Fitting a nanobody to a Roadblock/LAMTOR2 domain

How does a binder cover a surface where greasy side chains lie among charged ones? Burying hydrocarbon is favorable, but stripping water from a charge is costly unless a partner takes its place. This is the problem posed by a largely helical site on a Roadblock/LAMTOR2 domain-containing protein from Eubacteriales.

The target: MIVSEEMKSVIKLITELDGYKCHGLVNYKKGVSALNEDSNPTDQSNFFPQQCTSIINTLFSSLKNLNGGTPNKLIVESSNMTMLIAIVNDTYFCGIGLEPNIDYQKASLALETLRKAIKLQY

The starting nanobody: QVKLEESGGGSVQAGGSLRLSCAASGHIEDPFIMGWFRQVPGKEREGVARILLDFDSPWYADSVRDRFTISQDNAKNTVYLQMNSLKLEDTAIYYCTLFPTSSSSSGRAYRVWGQGTQVTVSS

A model of the two together, with the target as the first chain:
């Protein structure tokens, strides 16, 4: 994936968030990181694309069976991290990993901003 | 329909200052970026400055860094471009632009352009 200037600006803000651990942009049709598809990988991405892809596909199926529409956002709070995932389209999702037990309002805003920046291209 | 209205252009001597304004009006669903491009007739349009509205985070082209400042009002529907230490090469038509995107059902992104405002720098 080609990373736009808008995407770069938002990713920089994400890496500066309090409690930041990681971020990612995933092609969940292929189960691979989209940020590592470019020849200039300066990002601090370490998302688990295959595992997150499996979870996202399960959410699509489950919500369809419940007449719940399509998934839009996922928040996972565990003992050792908080994970925010936003579905961009039928091919990509983006996410932020944070330290546990922190206020993630700014991270949520940054994730929405990244989703918008990706939609400008994809 | 979204409309952009530029103002503040005009003529100034080299070393002088001008302040451009761009007001967005109409039905705007969650604006994301506002900014400025400029064009010298016969040349390609080039980016000058833009701002990520939600973060108040500016970006500048290298040719204008430290001379131009982009800012937004509290409502985030108006941006300003303060242009200081103006040079002859800053003479151009300056276009305001906006990316009104929605994070809801549409997800649609598009770019809106203003009509342009002339900036002329003379010696």
């Amino acid at each position: 994936m080609i990373v736009s200037e808008e995407m770069k600006s938002v990713i920089k803000l994400i890496t500066e968030l309090d409690g930041y651990k990681c971020h990612g942009l995933v092609n969940y049709k292929k189960g691979v990181s989209a940020l590592n598809e470019d020849s200039n990988p300066t990002d601090q991405s370490n998302f688990f694309p295959q595992q997150c892809t499996s979870i996202i596909n399960t959410l699509f199926s489950s919500l369809k069976n419940l007449n719940g529409g399509t998934p839009n956002k996922l928040i996972v709070e565990s003992s050792n991290m908080t994970m925010l995932i936003a579905i961009v389209n039928d091919t990509y999702f983006c996410g932020i990993g944070l330290e546990p037990n922190i206020d993630y309002q700014k991270a949520s805003l940054a994730l929405e901003t990244l989703r918008k920046a990706i939609k400008l291209q994809y | 329909q979204v409309k952009l209205e530029e103002s503040g252009g005009g003529s100034v001597q080299a070393g002088g200052s001008l302040r451009l304004s761009c007001a967005a009006s109409g039905h705007i669903e969650d604006p994301f970026i506002m900014g400025w491009f400029r064009q010298v007739p016969g040349k390609e349009r080039e980016g000058v400055a833009r701002i990520l509205l939600d973060f108040d985070s500016p970006w500048y082209a290298d040719s204008v860094r430290d001379r131009f400042t982009i800012s937004q009002d509290n409502a985030k529907n108006t941006v300003y471009l303060q242009m200081n230490s103006l040079k002859l090469e800053d003479t151009a038509i300056y276009y305001c632009t906006l990316f009104p995107t929605s994070s809801s059902s549409s997800g649609r992104a598009y770019r809106v352009w203003g009509q342009g405002t002339q900036v002329t720098v003379s010696s």

Numbering runs sequentially along each chain and follows no antibody convention. All structures and verdicts here are computed predictions about the interface, unsupported by experiment. Each variant is built on, and compared with, the incumbent, the best design so far. Replacements are always in the binder, whose binding loops are CDR1, CDR2 and CDR3.

What does F55E/T101W do, placing an acid in CDR2 and a large ring in CDR3?

Result: The pair is predicted to be very harmful. The binder's Phe55 originally rests against target Leu13, Leu109, Ala110 and Thr113, while its Thr101 grazes target Lys116. The variant cannot be placed reliably. A charge in that greasy patch is a plausible cause, but the replacements are not separated.

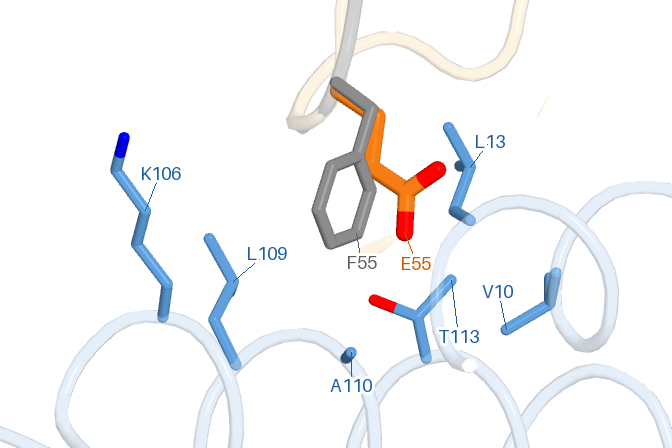
F55E overlaid on the earlier pose, with the old side chain gray, the new one orange, and target residues including Leu13, Leu109 and Thr113 blue. These views use one predicted model apiece and draw its polar contacts as dashes; the text counts only contacts that most of the models share.

How does S57L fare, trading a small polar CDR2 side chain for a greasy one?

Result: It is predicted to be harmless but no real gain, so the incumbent stays. Ser57 lies against target Leu13, whereas leucine only brushes target Ser9, a residue that binder Leu52 stops touching.

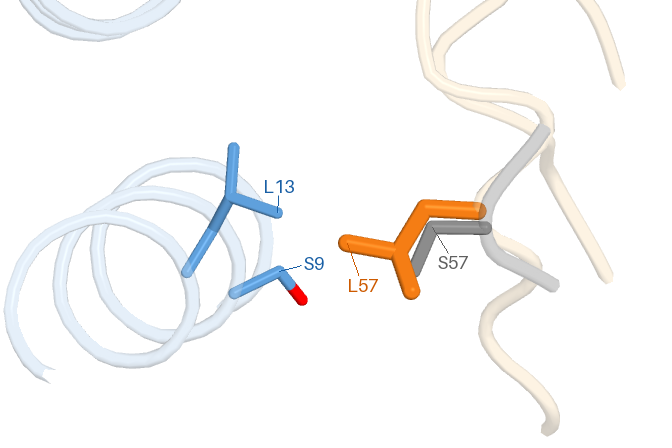
S57L beside target Ser9 and Leu13.

What about D30E, which lengthens a CDR1 acid by one carbon?

Result: This variant is far inferior by the score. Asp30 forms a salt bridge with target Lys116, and with glutamate no dependable complex emerges. Since the charge is unchanged, reach or loop shape probably matters.

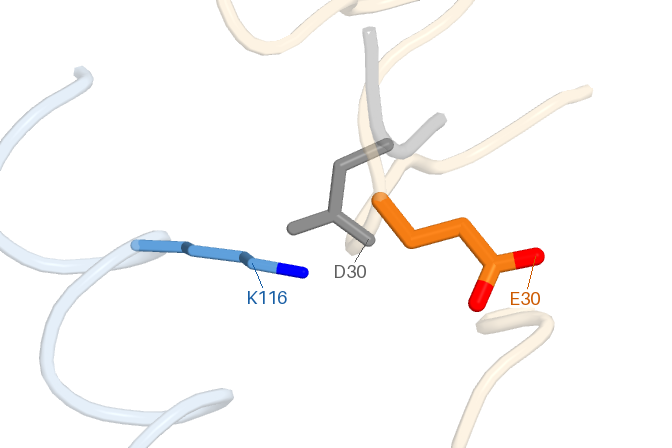
D30E superimposed on the earlier pose, with target Lys116.

What happens when G107N adds a side chain in CDR3?

Result: The score falls steeply. Gly107 only skims target Lys119, and the variant's placement is uncertain. The loop may need a backbone bend that glycine makes most easily.

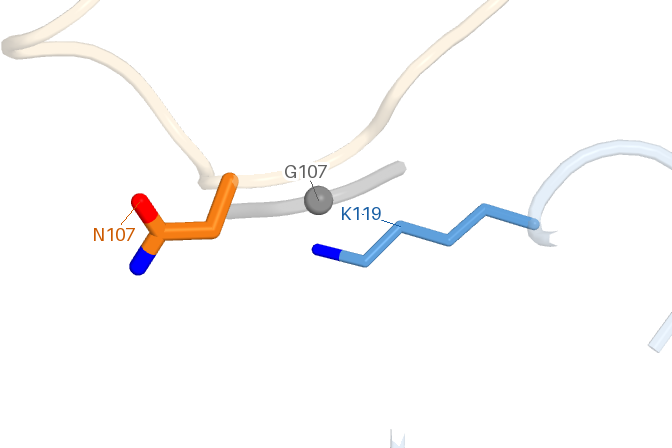
G107N near target Lys119.

Where does S57K/F99A lead, adding a positive charge to CDR2 and removing a ring from CDR3?

Result: Far superior by the score, it becomes the incumbent. Lys57 keeps serine's contact with target Leu13 and forms a salt bridge with target Glu16, despite the target's Lys12 nearby. Ala99 touches target Leu120, as phenylalanine did. Elsewhere, binder Arg50, Arg108 and Ala109 gain contacts with target Glu5, Tyr122 and Lys119, respectively. The new charge pairing may help, but neither replacement can be credited alone.

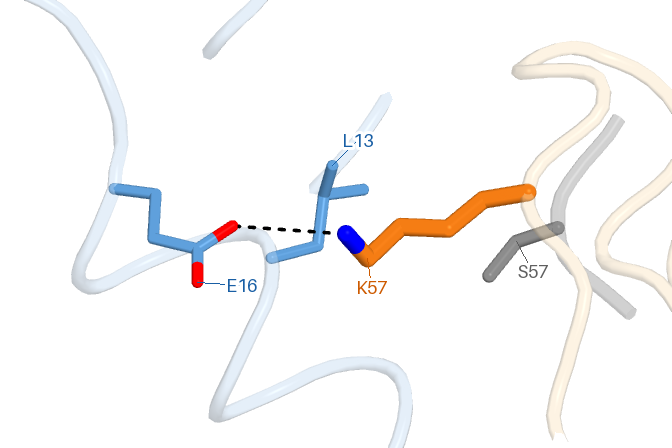
S57K with target Leu13 and Glu16.

What follows from F55L/A99F, which removes a CDR2 ring and restores the one in CDR3?

Result: The combination is predicted to be very harmful. In the incumbent, Phe55 spans target Leu13, Lys106, Leu109 and Ala110, and Ala99 meets target Leu120. The variant finds no convincing fit. Leucine may underfill its patch, or the restored ring may crowd the interface.

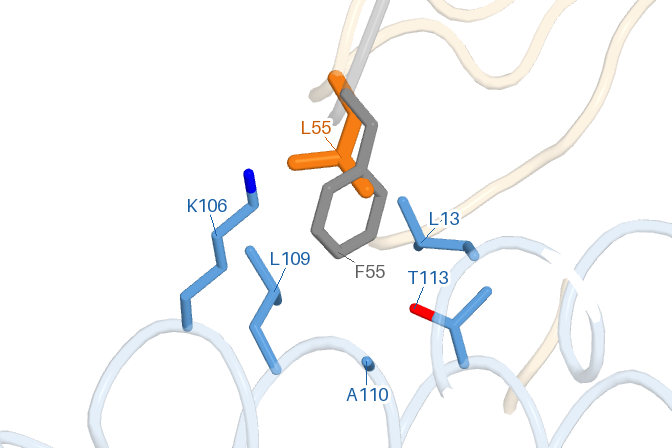
F55L overlaid on the earlier pose, among target Leu13, Lys106, Leu109, Ala110 and Thr113.

How does CDR3 respond to two glycines, R108G/Y110G?

Result: By the score, the variant is far inferior. Arg108 hydrogen-bonds to the target backbone at Lys119, Leu120 and Gln121 and leans on target Tyr122, whereas Gly108 holds no lasting contact. Position 110 grazes target Leu120 either way, and binder Ala109 loses its packing. Both lost bonds and a floppier loop could contribute.

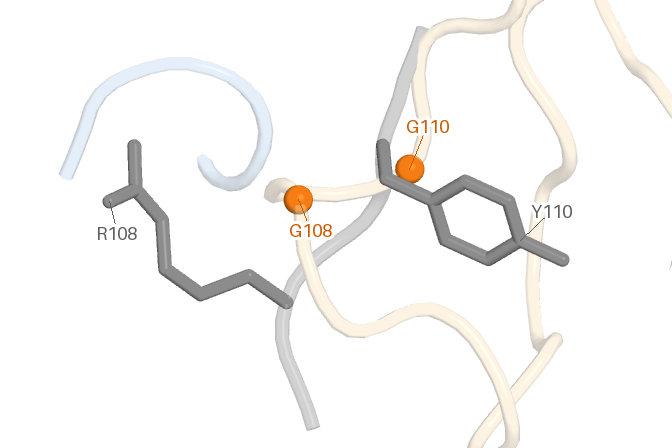
R108G/Y110G, with the old binder overlaid on the new pose and no target residue near enough to draw.

And R108G/R111L, which replaces two CDR3 arginines?

Result: It is predicted to be very harmful. Position 108 again loses its hold on the target. Arg111 pairs with target Glu6 and presses against target Leu120, but leucine scarcely reaches either. New packing between binder Thr101 and target Lys116 evidently does not compensate.

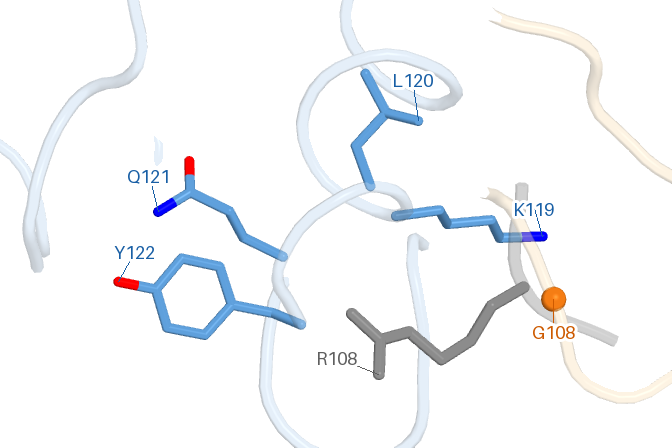
R108G beside target Lys119, Leu120, Gln121 and Tyr122.

What comes of P58T/R111T, putting threonine in both CDR2 and CDR3?

Result: The variant is far inferior by the score. Its binding position is unresolved. Pro58 has no steady target contact to lose, while a short, neutral threonine cannot reproduce Arg111's salt bridge to target Glu6. Either replacement could still contribute.

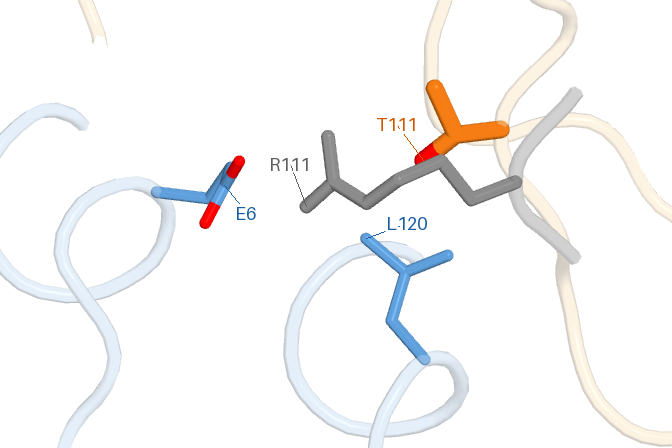
R111T with target Glu6 and Leu120.

How does D30W/A109S turn out, with a bulky ring in CDR1 and a hydroxyl in CDR3?

Result: Together they are predicted to be very harmful. Tryptophan removes an acid close to target Glu112, but also forfeits the salt bridge to target Lys116. The incumbent's Ala109 nestles against target Lys119 and Leu120. No trustworthy complex is available to show the new contacts.

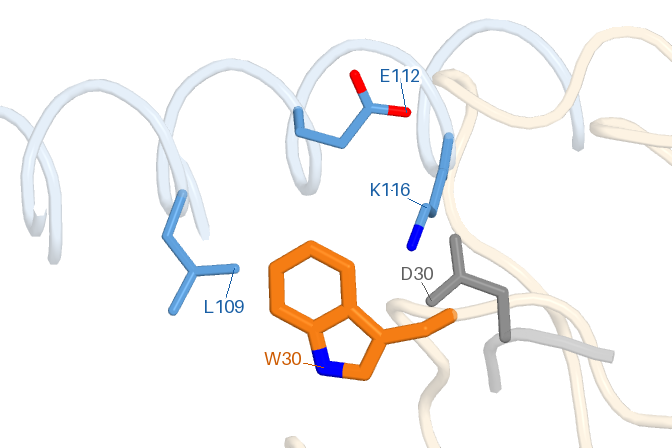
D30W superimposed on the earlier pose, near target Leu109, Glu112 and Lys116.

What does A109S do alone?

Result: It too is far inferior by the score. Serine keeps alanine's packing and makes a backbone-to-backbone hydrogen bond with target Lys119. However, binder Phe32 leaves target Thr113, and binder Arg50 loses its bond to the backbone of target Glu5. A subtle shift is possible, though the local contacts do not explain so large a drop.

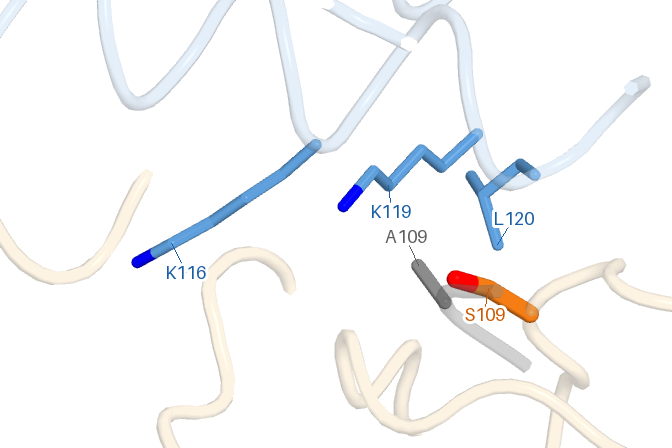
A109S among target Lys116, Lys119 and Leu120.

And R111L by itself?

Result: The replacement is predicted to be harmful. The salt bridge from position 111 to target Glu6 disappears, and contact with target Leu120 becomes marginal. Binder Arg50 picks up Glu6, perhaps cushioning the loss. The larger fall with R108G/R111L suggests that Arg108 matters in its own right.

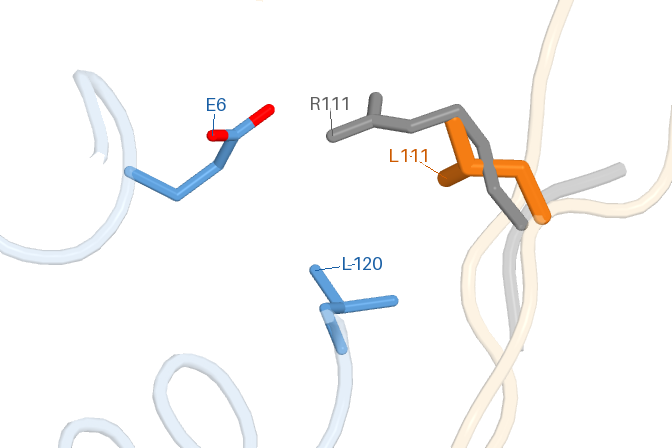
R111L next to target Glu6 and Leu120.

What is the effect of T101S, which trims a methyl group from CDR3?

Result: Serine is inferior by the score. It touches target Lys116 more fully than threonine does, but binder Phe32, Arg50 and Arg108 lose interactions with target Thr113, Glu5 and Gln121, respectively. Those losses appear to outweigh the local gain.

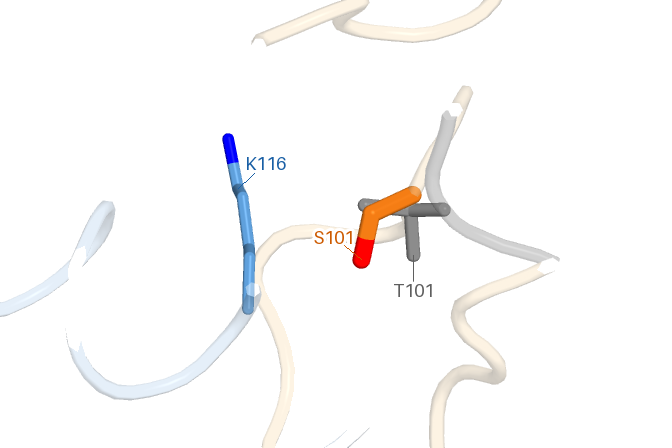
T101S beside target Lys116.

How do two CDR2 tyrosines, L52Y/F55Y, perform?

Result: They are predicted to be very harmful. Leu52 normally covers target Val10, and Phe55 the patch around target Leu13 and Leu109. The variant has no credible docking arrangement, perhaps because larger, more polar side chains suit these surfaces poorly.

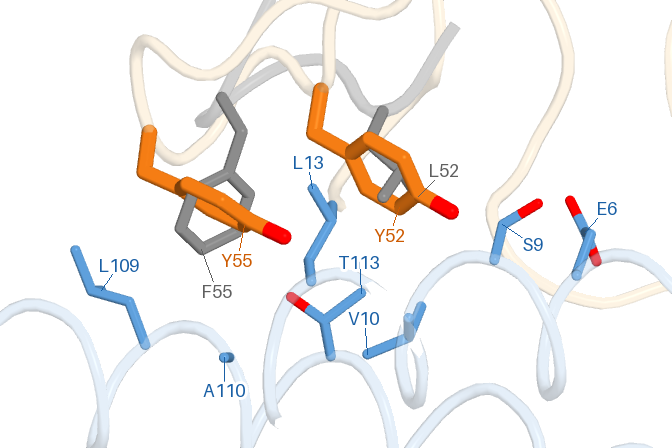
L52Y/F55Y with target residues including Val10, Leu13 and Leu109.

What if T101R puts a long, positive side chain in CDR3?

Result: This variant is far inferior by the score. Thr101 lies just within reach of target Lys116, so arginine might bring crowding or repulsion. With no reliable pose, that remains an inference.

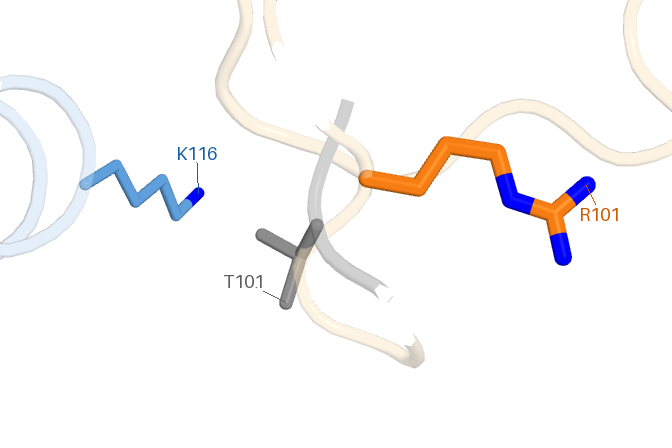
T101R overlaid on the earlier pose, with target Lys116.

What does P58T do on its own in CDR2?

Result: It is predicted to be harmful. Neither residue holds a target contact, yet CDR1 changes its grip. Binder Glu29 and Pro31 gain contacts, while Asp30 loses its salt bridge and Phe32 comes away from target Thr113 and Lys116. Proline's rigidity may help position the binder indirectly.

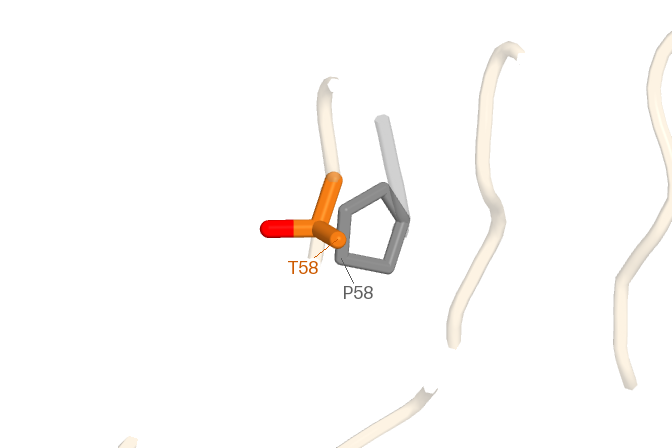
P58T, with no target residue close enough to show.

What difference does the single added hydroxyl of F55Y make?

Result: Tyrosine is far inferior by the score. Phenylalanine's fit among target Leu13, Lys106, Leu109 and Ala110 gives way to an uncertain placement. The patch probably offers the hydroxyl too little room or no bonding partner.

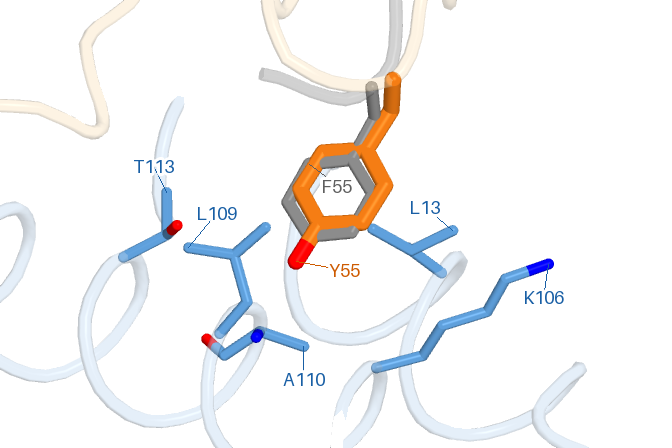
F55Y among target Leu13, Lys106, Leu109, Ala110 and Thr113.

How does R50Y fare, exchanging a CDR2 charge for a hydroxyl-bearing ring?

Result: It is predicted to be helpful, and the variant becomes the incumbent. Tyr50 gives up arginine's salt bridge to target Glu5 but keeps hydrogen bonds to that residue's backbone and to target Ser9. It also lies against target Glu6 and bonds to its backbone. Binder Phe32 and Arg108 gain packing with target Leu120 and Gln121, respectively. A closer fit seems to repay the lost charge pair.

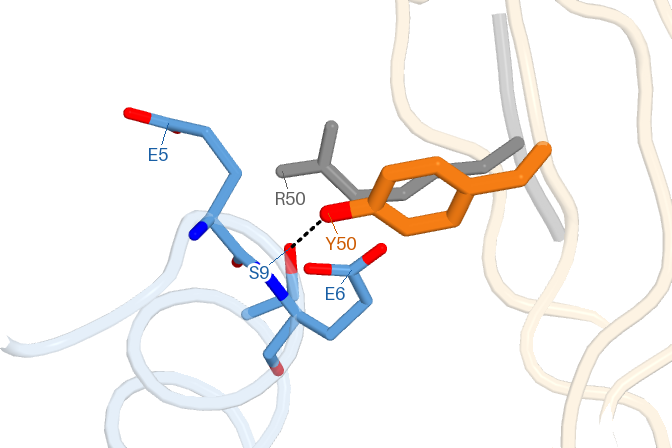
R50Y with target Glu5, Glu6 and Ser9.

The best design overall carries R50Y/S57K/F99A. It is far superior to the start by the score, and its interface is predicted with confidence.

Its sequence: QVKLEESGGGSVQAGGSLRLSCAASGHIEDPFIMGWFRQVPGKEREGVAYILLDFDKPWYADSVRDRFTISQDNAKNTVYLQMNSLKLEDTAIYYCTLAPTSSSSSGRAYRVWGQGTQVTVSS

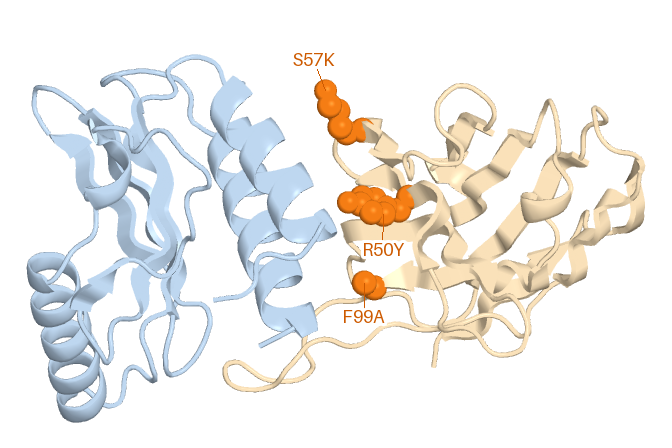
The final complex, with the target pale blue, the binder pale orange and the side chains of R50Y/S57K/F99A as orange spheres.

What, then, does this target want? The predictions favor nonpolar side chains over its greasy patches: binder Phe55 against target Leu13, Leu109 and Ala110, binder Leu52 against target Val10, and binder Phe32, Ala99 and Ala109 around target Leu120.

Around these, they favor polar partners of suitable reach. Binder Asp30, Lys57 and Arg111 pair with target Lys116, Glu16 and Glu6, respectively, although the benefit of Lys57 is seen only together with Ala99. The binder's Tyr50 and Arg108 combine packing with hydrogen bonds to the target backbone.

The predictions also favor keeping binder Pro58, Thr101 and Gly107, however little they touch the target. They argue against adding a hydroxyl at binder position 55 or 109, lengthening the acid at 30, or removing the arginines at 108 and 111. On this surface, even a chemically conservative replacement can cost a great deal of predicted binding.